# Tuning a minibinder against a DUF4145 domain-containing protein

The target is a DUF4145 domain-containing protein from Enterobacteriaceae.

Target sequence: IVGEHFKATFSAQANEVAIASEEELPQELSTVQVSLEKQILDLPPRLAILDAWKLVEDAIIFSLDKNNLMTTITMKEEIIRRTPQKGLLLLRNKGYLNTKQARLMNELRIMRNKVIHANLGIEPTQEDAENYVRSALAFINLLKNE

Starting binder: QPPSASQRAAARRLLRLFDEFFDRLFERRDRAYEARREARRASPSSSPASLFSSDEDEEADDRFEREFIALEREFERFYDAIFQ

Every structure and binding outcome here is a computed prediction, and none has been measured.

## Binder helices 1 and 3

For the Y33R + F75N + Y79Q variant, predicted binding strength shrinks sharply. In the starting design, our first incumbent, Y33 lies against target R103 and hydrogen-bonds to target E107, Y79 rests on target I73, and F75 has no stable partner. The variant cannot be placed reliably. Putting an arginine beside R103 and stripping aromatic rings from helix 3 could both hurt, but we cannot separate the effects.

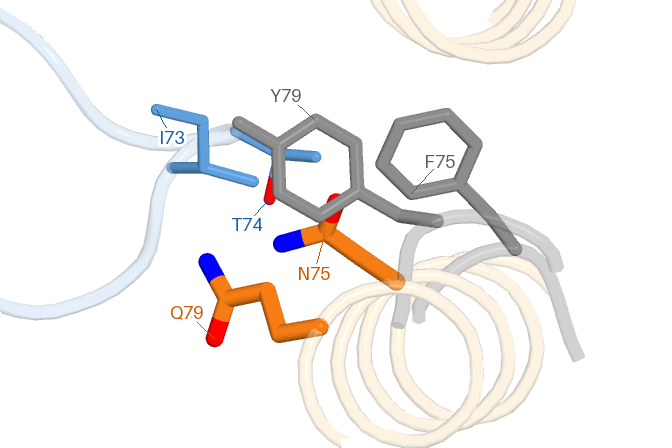
Y79Q and F75N overlaid on the earlier pose near target I73 and T74, with old side chains gray, new ones orange and target residues blue. These views use one predicted model apiece and draw its polar contacts as dashes; a bond that most other predictions lack is treated as absent in the text.

With R29T + E58P + E76S, modelled affinity is far lower than the incumbent's, and the binder finds no definite position. R29 sits near the like-charged target R103, E58 grazes target R92 and T99, and E76 grazes target T72. None looks like an anchor, though a proline could disrupt helix 3.

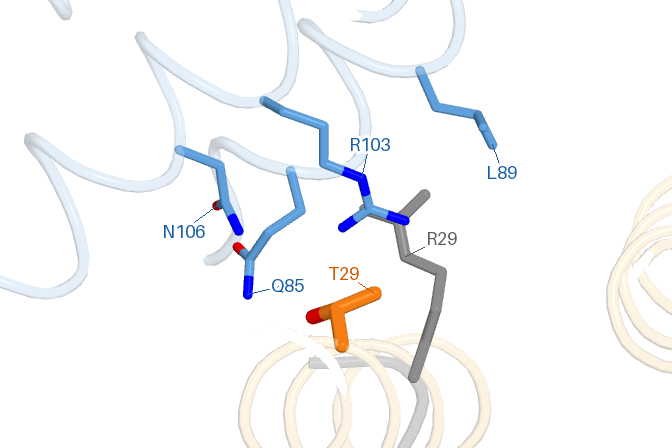
R29T overlaid on the earlier pose, with target Q85, L89, R103 and N106.

The E34M mutant should bind much less avidly than the incumbent. E34, on helix 1, leans on target I110, which might seem a good partner for methionine, yet no dependable complex emerges. That contact does not explain the loss, and I suspect the negative charge matters.

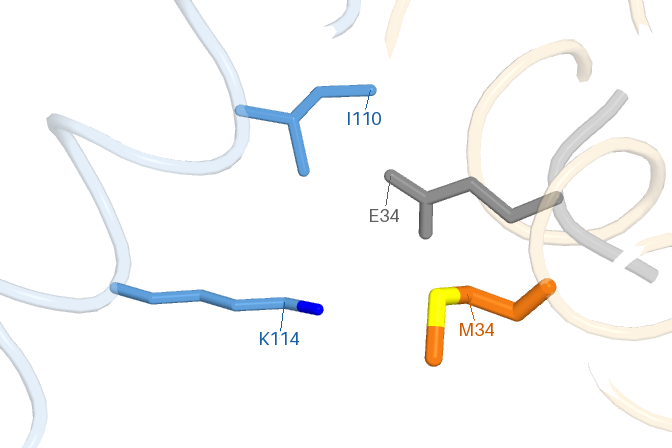
E34M overlaid on the earlier pose, with target I110 and K114.

For R29S + S53G + E65Q, predicted binding is far lower, again with the placement uncertain. In the incumbent, loop residue S53 touches target K100, while E65 lies across target L89, salt-bridges to R92 and hydrogen-bonds to N93. Glutamine cannot form that salt bridge, but a looser loop or the loss of R29 could equally be responsible. The starting design remains the incumbent.

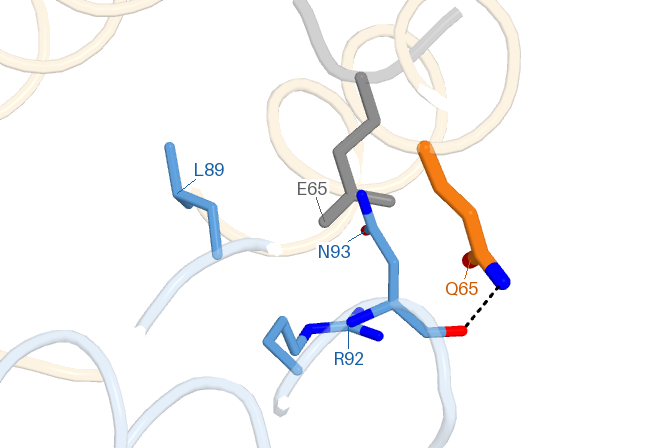
E65Q beside target L89, R92 and N93.

## The target's E16 patch and T74 loop

For the D19T + E38D + F52Y variant, predicted binding strength grows. On helix 2, F52 nestles among target E16, V17, A20, L104 and E107. Tyrosine keeps all but A20 and adds a hydrogen bond to E16, sensible chemistry for a partly greasy, partly acidic patch. T19 trades a salt bridge with target R82 for packing against it, and position 38 has no lasting contact either way. No single mutation can take the credit, and all three enter the incumbent.

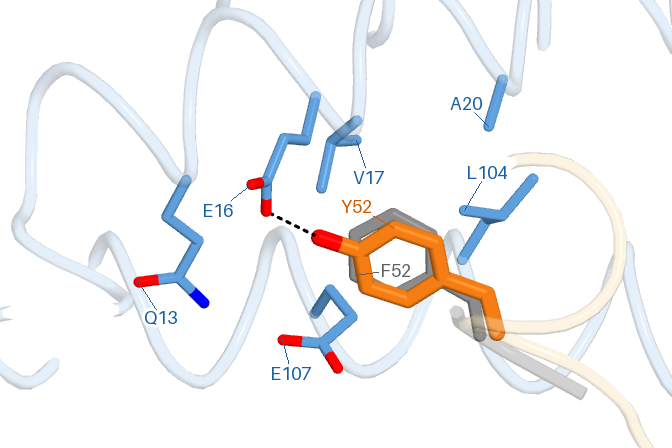
F52Y with target Q13, E16, V17, A20, L104 and E107.

E72D has higher modelled affinity than that incumbent and is carried forward. On helix 3, E72 packs against and hydrogen-bonds to target T74, and forms a salt bridge with target K86. Aspartate keeps the T74 interactions but gives up the bridge, so the contacts alone do not explain the gain. Perhaps the shorter, less flexible side chain fits this loop better.

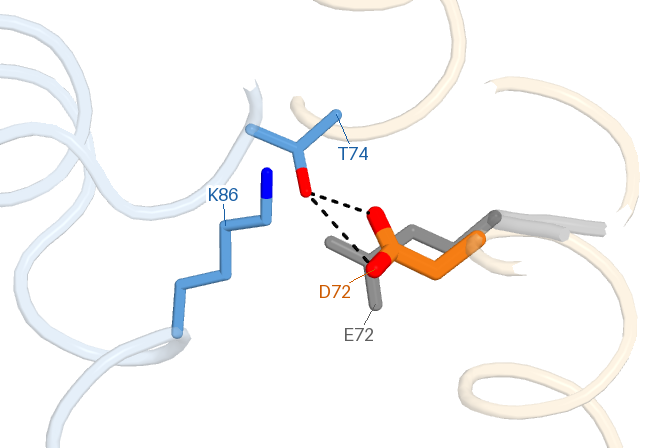
E72D beside target T74 and K86.

## Rings facing E107, N93 and K86

The Y33W + E34D + E65H mutant should bind about as well as the incumbent, and is not kept. W33 still covers target R103 and reaches E107, though without the hydrogen bond. D34 leaves target I110 and sits near the like-charged E107. H65 hydrogen-bonds to target N93 but lets go of L89 and R92, while binder E58 picks up a salt bridge to R92. Gains and losses may cancel.

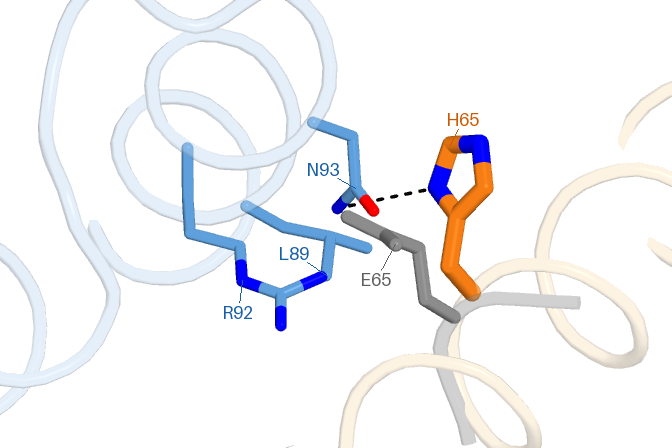
E65H beside target L89, R92 and N93.

For Y33H, predicted binding is lower. Histidine packs against target R103 and hydrogen-bonds to it, but no longer reaches E107, and binder E34 slips off target I110. Taken with the tryptophan variant, this suggests that position 33 needs a ring large enough to span R103 and E107. Y33 stays.

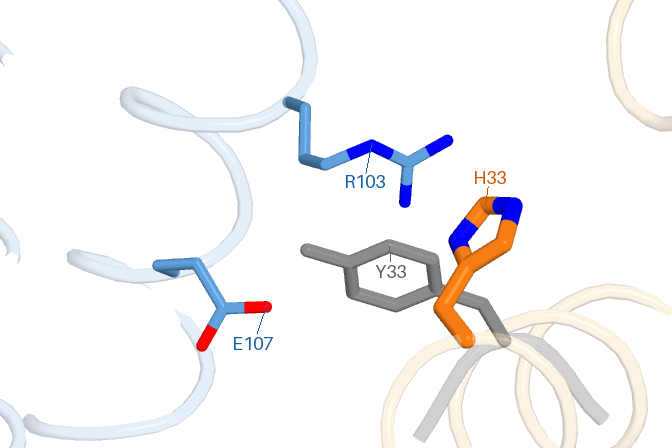
Y33H beside target R103 and E107.

For the F68H variant, predicted binding strength grows, and H68 joins the incumbent. F68, on helix 3, rests on target K86 and L89. Histidine gives up L89 but stays against K86 and hydrogen-bonds to it, so a polar ring seems to suit this lysine. The wider interface also shifts: binder L15 gains target K76 and E78, and binder T19 gains target I79, although binder D72 loses its hydrogen bond to target T74. The benefit may not be purely local.

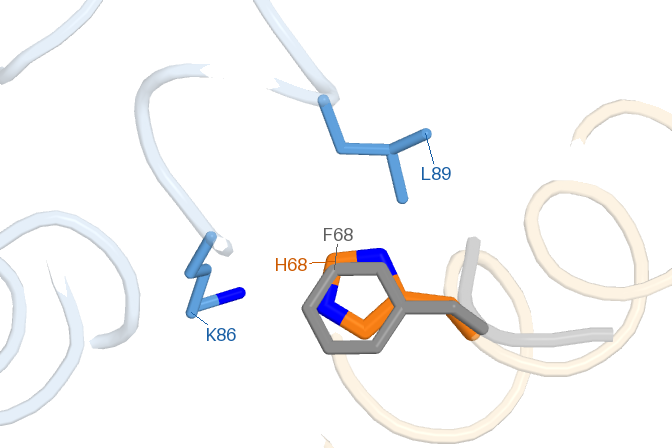
F68H beside target K86 and L89.

## The binder's acidic side chains

With D23Q + A49S + D57L, modelled affinity is far lower, and no trustworthy arrangement of the chains appears. Binder D23 forms a salt bridge with target R82 that glutamine cannot reproduce. A49 only skims target A20, E23, E24 and K100, and D57 only skims target R103. The lost bridge is an obvious suspect, but this variant does not isolate it.

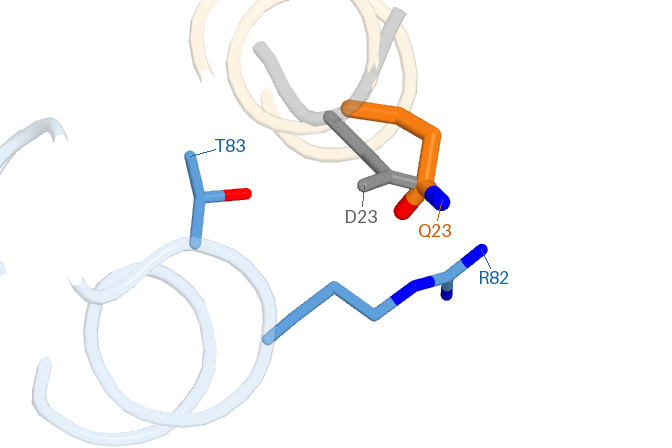
D23Q overlaid on the earlier pose, with target R82 and T83.

The D57L mutant should bind much less avidly than the incumbent. Despite the aspartate's marginal contact with target R103, replacing it is enough to leave the binder without a reliable position. It may offset nearby positive charge, since binder R29 and R36 both approach R103, or help stabilize helix 3. This mutation could account for the previous result, leaving D23Q's effect unknown.

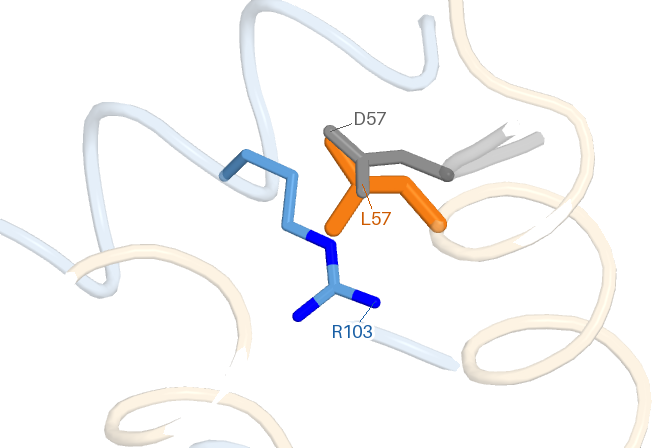
D57L overlaid on the earlier pose, with target R103.

For E76D, predicted binding is far lower. In this incumbent, binder E76 is well engaged with the target loop, hydrogen-bonding to T72 and T74 and to the backbone of I73 and T74. Aspartate still touches T72 and hydrogen-bonds to T74, but loses I73 and the backbone bonds. The charge is unchanged, so the likely problem is reach.

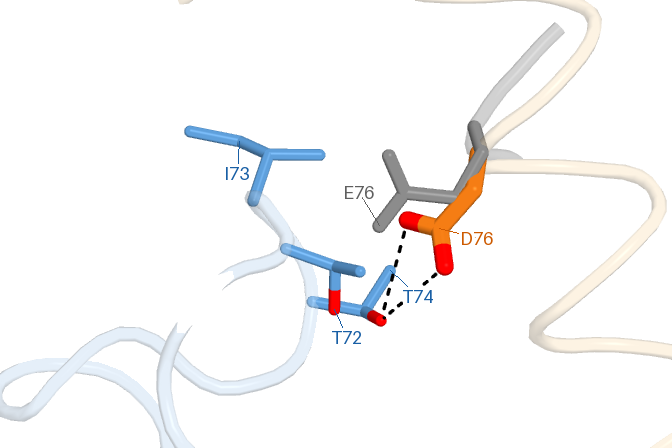
E76D against target T72, I73 and T74.

For the D62A variant, predicted binding strength persists at about the same level. Alanine removes a salt bridge to target R92 and makes no lasting contact of its own. The bridge appears dispensable, perhaps because binder E58 also pairs with R92, or because binder R29 and R36 now move clear of target R103. The incumbent keeps D62.

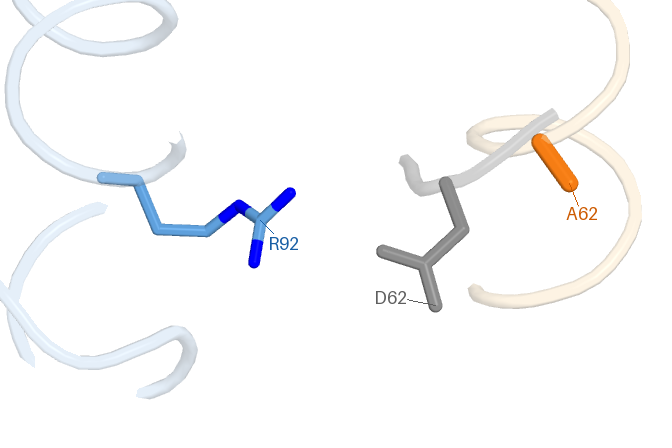
D62A near target R92.

## The surface around K86 and L89

With F18Y + F64I + D72E, modelled affinity is far lower. Position 18, on helix 1, moves from target I73 to T74 and gains a hydrogen bond to K86, while I64 still touches target L89. E72 keeps the K86 salt bridge that D72 makes in this incumbent and adds a hydrogen bond to T74. However, binder F22 loses target T74, and binder L15 loses target K76 and E78. The added polar bonds may come at the expense of helix 1 packing, though no one mutation can be blamed.

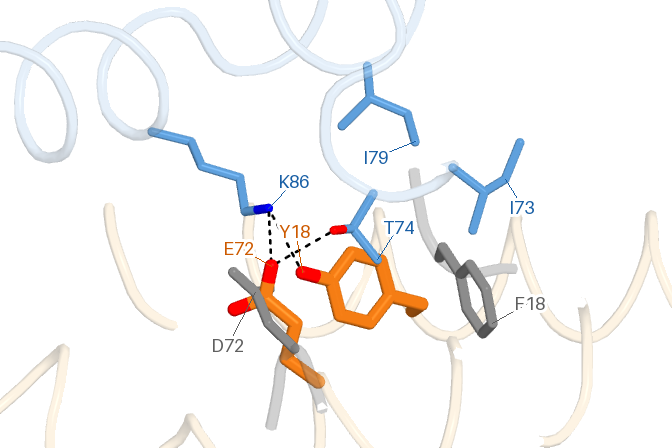
D72E and F18Y with target I73, T74, I79 and K86.

The D62E + H68I + Y79K mutant should bind much less avidly than the incumbent. E62 loses target R92, I68 exchanges the hydrogen bond to target K86 for packing on L89, and K79 scarcely reaches target I73, where tyrosine sat. Binder E76 also loses its hydrogen bond to target T72. Since D62A gives up R92 at little predicted cost, positions 68 and 79 are the likelier causes.

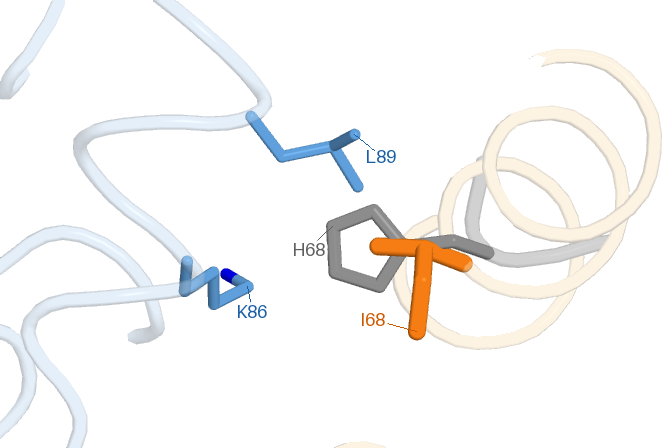
H68I beside target K86 and L89.

## Helix 2 near target E23 and K100

For F21L + A49S + D57L, predicted binding is far lower, and the complex is poorly defined. F21, on helix 1, has no consistent partner on the target, and A49 and D57 make only glancing contacts. D57L does comparable damage alone, so we learn little about the other two mutations.

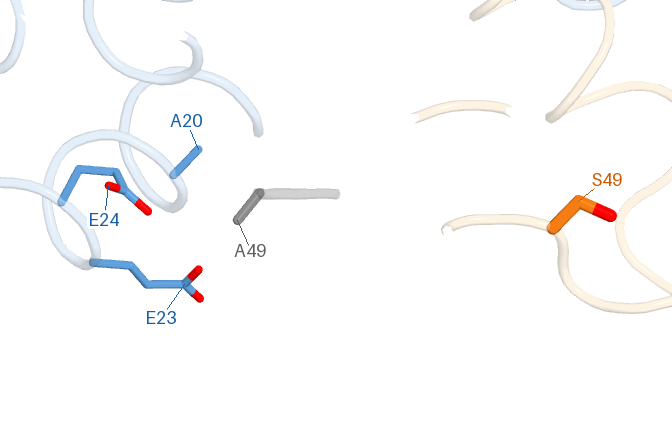
A49S overlaid on the earlier pose, with target A20, E23 and E24.

For the A49S variant, predicted binding strength is essentially unchanged. Serine turns alanine's light touch into hydrogen bonds with target E23 and K100. Such bonds may merely replace ones to water, which would explain the lack of gain. The incumbent keeps A49.

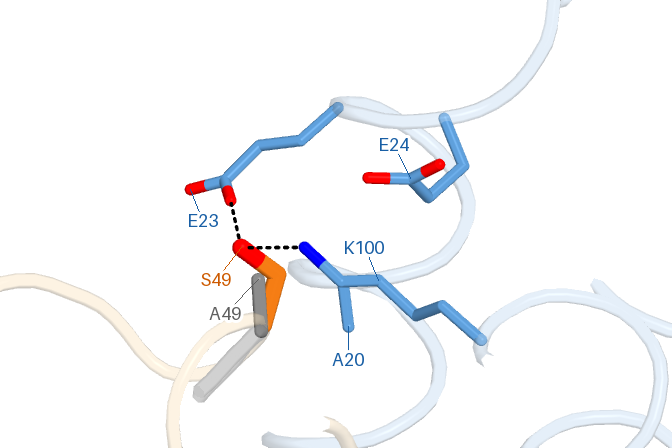
A49S with target A20, E23, E24 and K100.

## What this target wants from a binder

The best design carries D19T + E38D + F52Y + F68H + E72D. It is predicted to bind far better than the starting design, with a confidently modelled interface.

Final binder: QPPSASQRAAARRLLRLFTEFFDRLFERRDRAYEARRDARRASPSSSPASLYSSDEDEEADDRFEREHIALDREFERFYDAIFQ

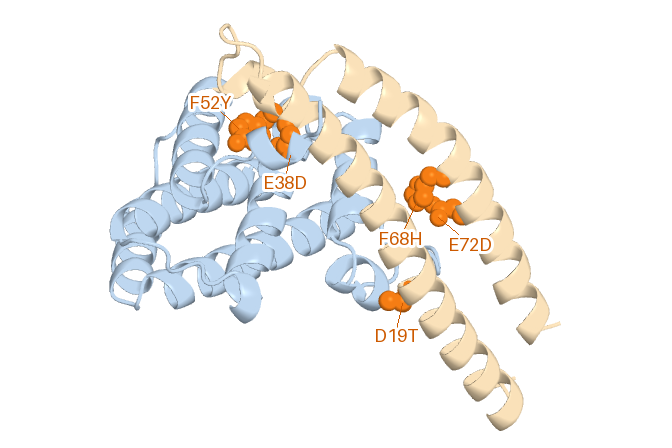
The final complex, with the target pale blue, the binder pale orange and the changed side chains as orange spheres.

The predictions favor a hydrophobic footing, with binder L15, F18, F22, F75 and Y79 around target I73, T74 and I79, and binder F26 and F64 on target L89. These assignments rest mostly on the modelled contacts, as do the salt bridges from binder D23, D30, R37 and D61 to target R82, R109, E107 and R103, respectively.

Where the target presents charged side chains, the predictions favor rings that both pack and hydrogen-bond. Binder H68 suits target K86, and a large ring such as Y33 spans target R103 and E107. Y52 fits against target E16, though it was introduced only alongside other mutations.

Among the binder's acids, length matters: aspartate is preferred at 72, while 76 needs glutamate, apparently to reach the loop backbone. The predictions argue against that shortening at 76, against histidine at 33, and against replacing E34 or D57 with hydrophobic residues, however modest their contacts look. Positions 49 and 62 are more forgiving, a reminder that gaining a hydrogen bond or losing a salt bridge need not change predicted binding.